Substitutions in a minibinder against a Cellvibrionales SIS domain-containing protein

Target, the SIS domain-containing protein: MDQLVFKHLQNHIETTMTMGENCANKIAEAAEKVTQALLSGQSIYSCGIGETAPLSQLFVHYLTAGYQIERPGFPAIDLGGLTQIDQGNQSLSNSLHIHGKSGDILVVFSVGSNNPCLKNTIEAAVEKGLLVLLISTTEDDLLAQGLGQQDLEISCANYGKQAISAVNFLIIQCLCTLIDNKIFGGN

Starting design, a 68-residue minibinder: MTLEEAQAREAQFRRNMPEIAREWREAARASGDPSGEAAREAERLVADLRRFAERVLGWFDRKIRRLQ

Structure prediction before any mutation:
Amino acid sequence: MDQLVFKHLQNHIETTMTMGENCANKIAEAAEKVTQALLSGQSIYSCGIGETAPLSQLFVHYLTAGYQIERPGFPAIDLGGLTQIDQGNQSLSNSLHIHGKSGDILVVFSVGSNNPCLKNTIEAAVEKGLLVLLISTTEDDLLAQGLGQQDLEISCANYGKQAISAVNFLIIQCLCTLIDNKIFGGN
Amino acid sequence: MTLEEAQAREAQFRRNMPEIAREWREAARASGDPSGEAAREAERLVADLRRFAERVLGWFDRKIRRLQ
């Protein structure tokens, strides 16, 4: 029983180190883009589907309520929370069309399904002039195809289903740490 | 958050905002854009930064009053 716990933890350690080696520069670049948007008075929109929906909500919670420091809330909105009527694969994109403005940011959390609802939301963001930050896996090639030249992808390696959500959570923590440090200072 | 912590964070924030403005202005100069558009865009961004800073400093002012 405890051997299964150690094996599971070892897999996460290896995944996290590989993510750091492969994605640290992209994570830092994404944090700079979010910071610049916030400093310019823009809003952050966030979305996920299925198991990434709670990750989107958590990211918005850290931006609005705080992560590690007490500070004024940043304007961030989870698109799933704005949806009033189930419109299938158009639910999130329709909410973004109503609320999103040019210069705002859309952050998309994906676990490798090429989800058509997320695809439509990315297309809406690009059409409206939002910057897209896609947190993806190697199995999200159709989502990645929708990105424009200025958009960013943080492509997580596909280390197995159990690790992908943990990697998304660690990226959220990194982003929030970097954003807070840039605006309010570390040391 | 204690009063001392709030004051220290406000002071750090006041130091950070001019540094960000200088970074943006320097990037515009380094672009070498002879049209002047990069410099005008940098000044628009700095104006936005100033408005953001005013909102944050307002928040610190209220927080510090409540802690006193």

The site comprised the target's helical residues Q36, L38 to S40 and N181 to F184, along with loop residues G41, I69 to P72, F74, G185 and G186. The binder faced it with two helices. All structures and binding effects described here were computed, not measured. Each variant was built on and compared with the baseline, the best design up to that point.

The first variant combined D48->L and L49->G in the binder's second helix, where D48 had rested against target S40 and L49 against target L39. It was predicted to perform on par with the baseline. The binder shifted, L48 only grazed target S40 to Q42, and the G49 backbone hydrogen-bonded to that of S40. The closer approach allowed by glycine may have offset the lost leucine packing.

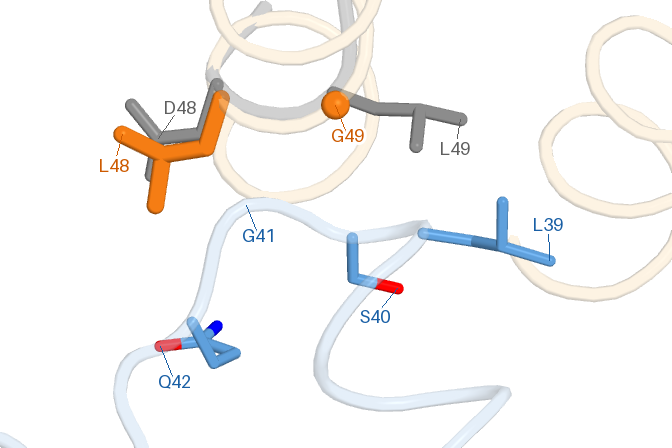
D48->L and L49->G near target L39 to Q42, with the old binder laid onto the new pose (old side chains gray, new ones orange, target residues blue). Each close-up shows one of several predicted models, with close polar atoms joined by dashes; the description keeps to bonds found in a majority of the models.

L49->F was paired with K63->V, replacing the leucine beside target L39 and a lysine that formed a salt bridge with target E70. The predicted result was a far weaker binder, which could not be placed reliably on the target. Crowding by phenylalanine, loss of the charge pair, or both could have been responsible.

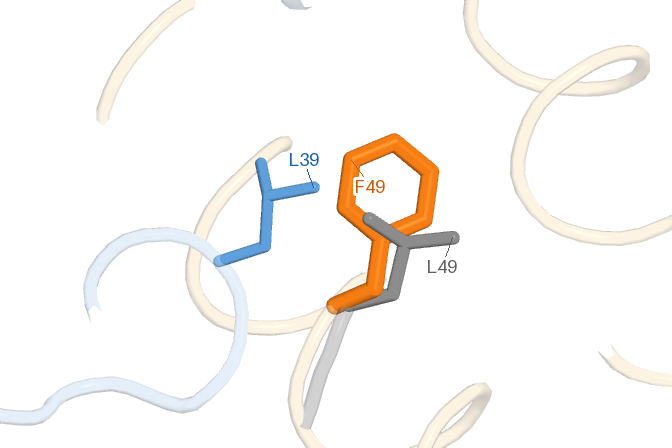
L49->F beside target L39.

E23->H altered a first-helix glutamate that formed a salt bridge with target K182. This sequence was modelled to bind about as tightly as the baseline. H23 made no lasting target contact, which suggested that the bridge was dispensable.

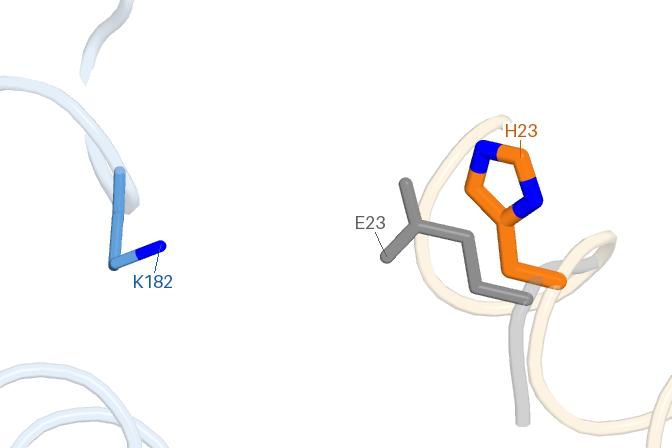
E23->H beside target K182.

W24->Y and R25->L came together. Binder W24 had lain against target Q36 and L39, while R25 had no persistent target contact. The variant was predicted to outperform the baseline, and both substitutions were carried forward. The smaller Y24 only brushed Q36 and L39, and L25 stayed clear of the target. The contacts did not explain the gain, and neither substitution could be credited alone.

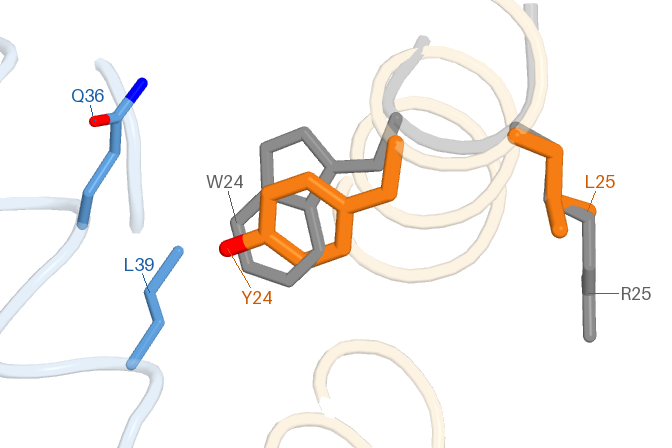
W24->Y and R25->L with target Q36 and L39.

In the variant with F13->L and L45->V, the original phenylalanine had touched target I183 and F184, and the leucine had skimmed target S40. The pair was expected to weaken binding greatly. L13 reached F184 but not I183, while V45 still skimmed S40. Leucine probably covered this hydrophobic patch less well than the ring, although V45 may also have contributed.

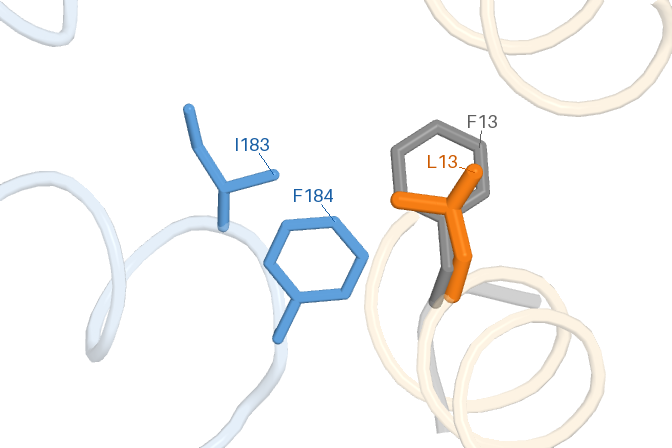
F13->L beside target I183 and F184.

N16->W was combined with F52->Y. Binder N16 had hydrogen-bonded to the backbone of target K182 and I183, and F52 had contacted target L38, L39 and I183. Predicted binding was looser. W16 kept the K182 bond and leaned on F184 and G185, but lost the I183 bond, and Y52 lost L38. Binder F13 and M17 also parted from I183, so the bulky indole may have disturbed neighboring packing.

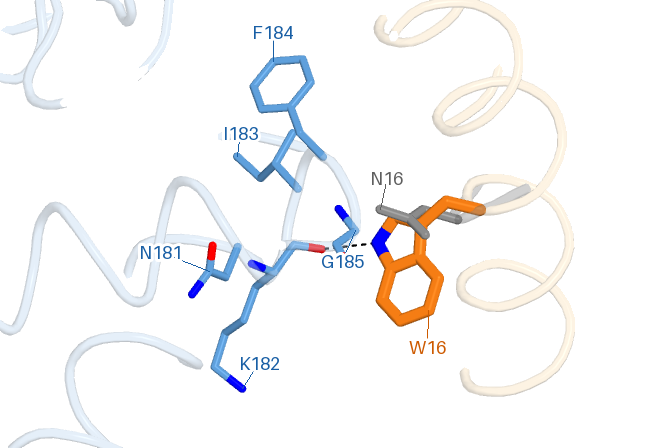
N16->W beside target N181 to G185.

V56->T changed a second-helix valine that sat against target P72 and F184. This variant was computed to perform better than the baseline and replaced it. T56 kept both neighbors. Elsewhere, binder N16 exchanged its bond to K182 for one to the G185 backbone, Q12 reached target G186, and Y24 settled against target Q36. Threonine is similar to valine in shape but carries a hydroxyl, so the benefit may have come from a subtle reseating of the binder.

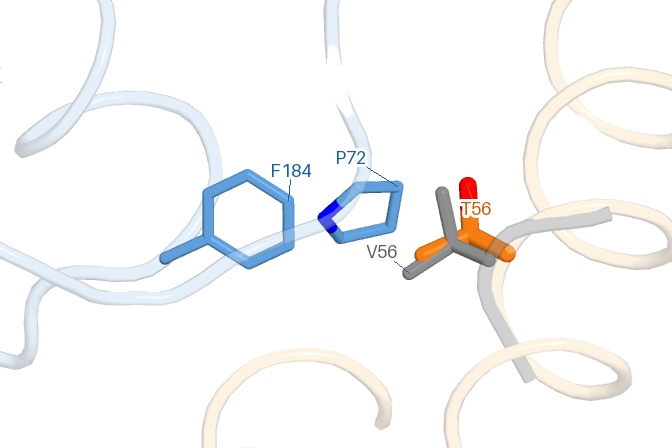
V56->T beside target P72 and F184.

I64->R affected a residue late in the second helix with no sustained target contact. The substitution was predicted to leave an equally good binder. R64 also stayed off the target, which probably explained why the added charge mattered little.

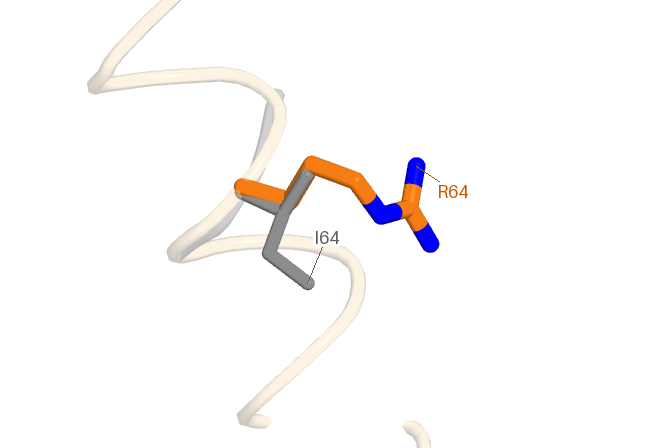
I64->R, with no target residue close enough to be drawn.

Q12->I replaced a first-helix glutamine lying against target G185 and G186. Modelled binding was essentially unchanged. I12 contacted F184 instead, and binder R9 gained hydrogen bonds to the backbone of F184 to G186, while N16 lost its bond to G185. These gains and losses may have cancelled.

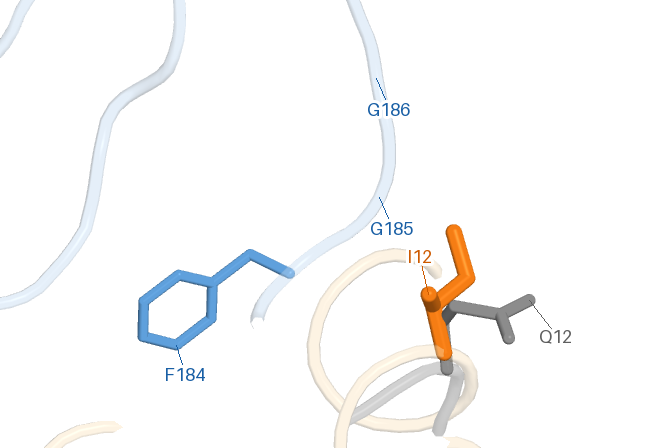
Q12->I beside target F184, G185 and G186.

F13->M and F60->V replaced aromatic rings on both helices. F13 had contacted target I183 and F184, and F60 had also met F184. The variant was predicted to perform far worse than the baseline. M13 retained only F184, V60 fell out of contact, and binder N16 bonded to K182 in place of I183. Thinner hydrophobic cover around I183 and F184 was a likely cause, though the two substitutions could not be separated.

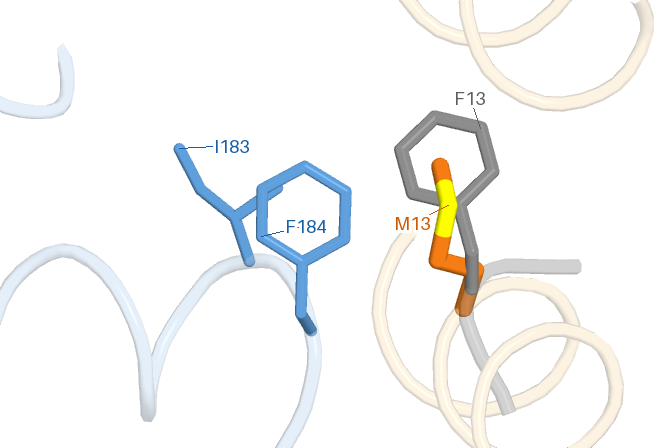
F13->M beside target I183 and F184.

Q12->K was tested with F52->Y. Binder Q12 had adjoined target G185 and G186, and F52 had touched target L39, F74 and I183. The computed outcome was an equally good binder. K12 kept G185, Y52 kept only L39, and binder N16 regained its K182 bond. Tyrosine thus seemed tolerable here, pointing tentatively to W16 as the source of the earlier N16->W, F52->Y loss.

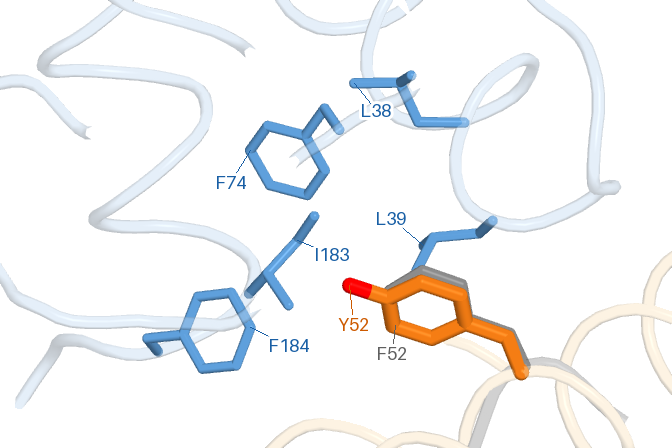
F52->Y among target L38, L39, F74, I183 and F184.

N16->E altered the asparagine that hydrogen-bonded to the backbone of target I183 and G185. The sequence was predicted to bind far more loosely. E16 held no target contact, and binder Q12 lost G185 and G186. An asparagine amide can donate hydrogen bonds to backbone carbonyls, whereas a charged glutamate cannot and was probably repelled at this helix end.

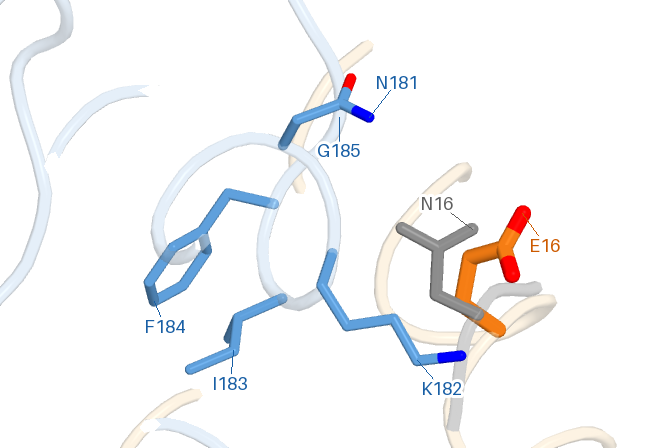
N16->E beside target N181 to G185.

M17->I and F60->L changed binder residues that touched target I183 and F184, respectively. Predicted performance fell below the baseline. Neither replacement maintained contact with the target, suggesting that these shorter side chains could not reach the hydrophobic patch. Their separate effects were unresolved.

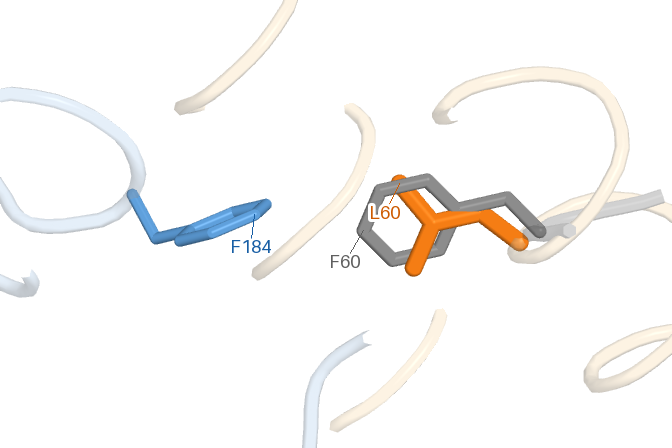
F60->L beside target F184.

T56->I was paired with L57->I. Binder T56 had sat against target P72 and F184, whereas L57 made no regular target contact. The pair was expected to leave a weaker binder. I56 kept both neighbors and I57 gained none, but binder Q12 lost G186 and N16 switched from G185 back to K182. This partly reversed the changes seen with V56->T, so a small polar residue may have fitted better, although I57 could also have played a part.

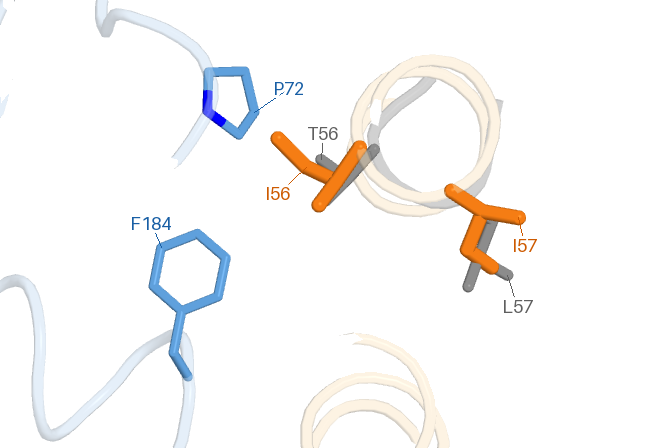
T56->I and L57->I with target P72 and F184.

R9->Y and E23->I both lay in the first helix, where R9 had contacted target I69 and F184 and E23 had paired with target K182. Modelled binding was much looser. Y9 kept both neighbors, I23 lost the salt bridge, and binder I20 and Y24 parted from K182 and Q36, respectively. Because E23->H had been tolerated, the lost bridge alone seemed insufficient. Removing the arginine or introducing isoleucine may have mattered more.

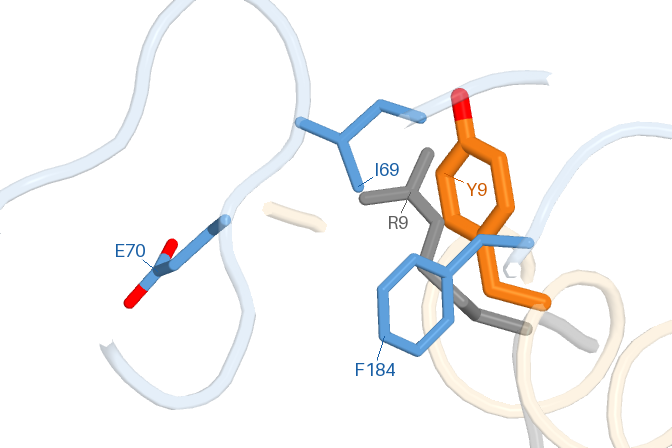
R9->Y beside target I69, E70 and F184.

F13->W and L49->N replaced the binder's ring against target I183 and F184 and its leucine against target L39. The variant was predicted to perform far worse than the baseline, and no dependable binding arrangement emerged. Tryptophan may have been too large, or asparagine too polar for the surface of L39.

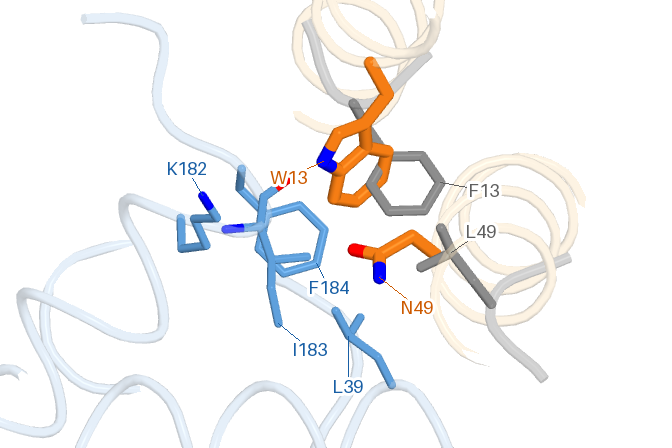
F13->W and L49->N with target L39 and K182 to F184, the variant laid onto the earlier design's pose.

R9->E reversed the charge of the binder arginine that lay against target I69 and F184. The predicted result was a weaker binder. E9 made only glancing contact with I69 to R71 and F184. Its shorter side chain probably packed less well, and nearby target E70 may have repelled it.

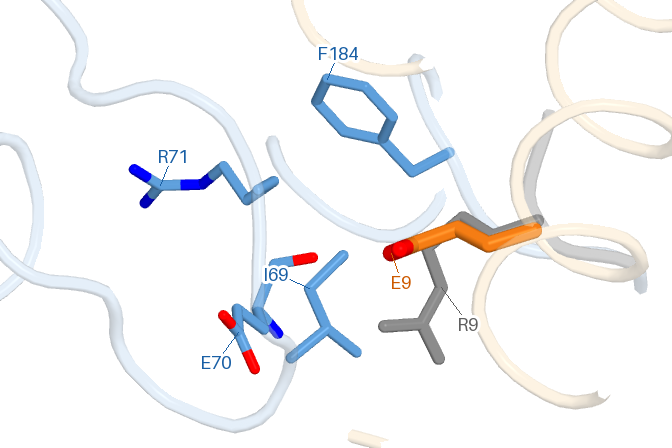
R9->E beside target I69, E70, R71 and F184.

The best design overall carried W24->Y, R25->L and V56->T. It was predicted to bind far better than the starting design, with a confidently modelled interface.

Final design: MTLEEAQAREAQFRRNMPEIAREYLEAARASGDPSGEAAREAERLVADLRRFAERTLGWFDRKIRRLQ

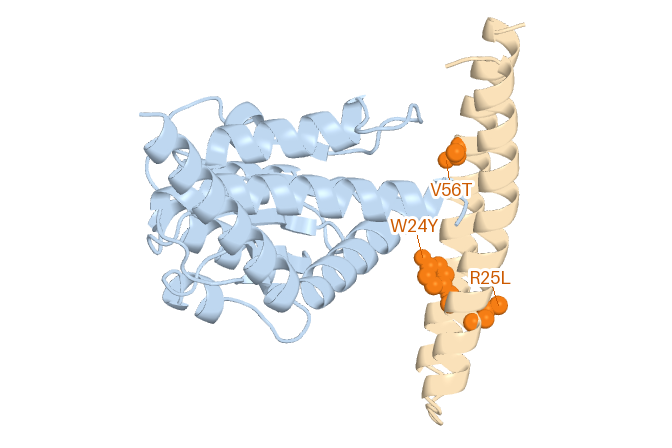
The final complex, with the target pale blue, the binder pale orange and the side chains that differ from the start as orange spheres.

The predictions favored hydrophobic cover of target I183 and F184 by binder F13, M17 and F60, and of target L39 by L49 and an aromatic residue at 52, although much of this evidence came from paired substitutions. Single substitutions supported a compact hydrogen-bond donor, N16, at the target backbone around I183, threonine over valine at 56 beside P72 and F184, and arginine over glutamate at 9. Y24 and L25 were favored as a pair. Binder positions 12 and 64 tolerated change, as did 23 with histidine. The predictions argued against acidic residues at 9 and 16 and, less directly, against replacing F13, shortening residues 17 and 60, or placing phenylalanine or asparagine at 49.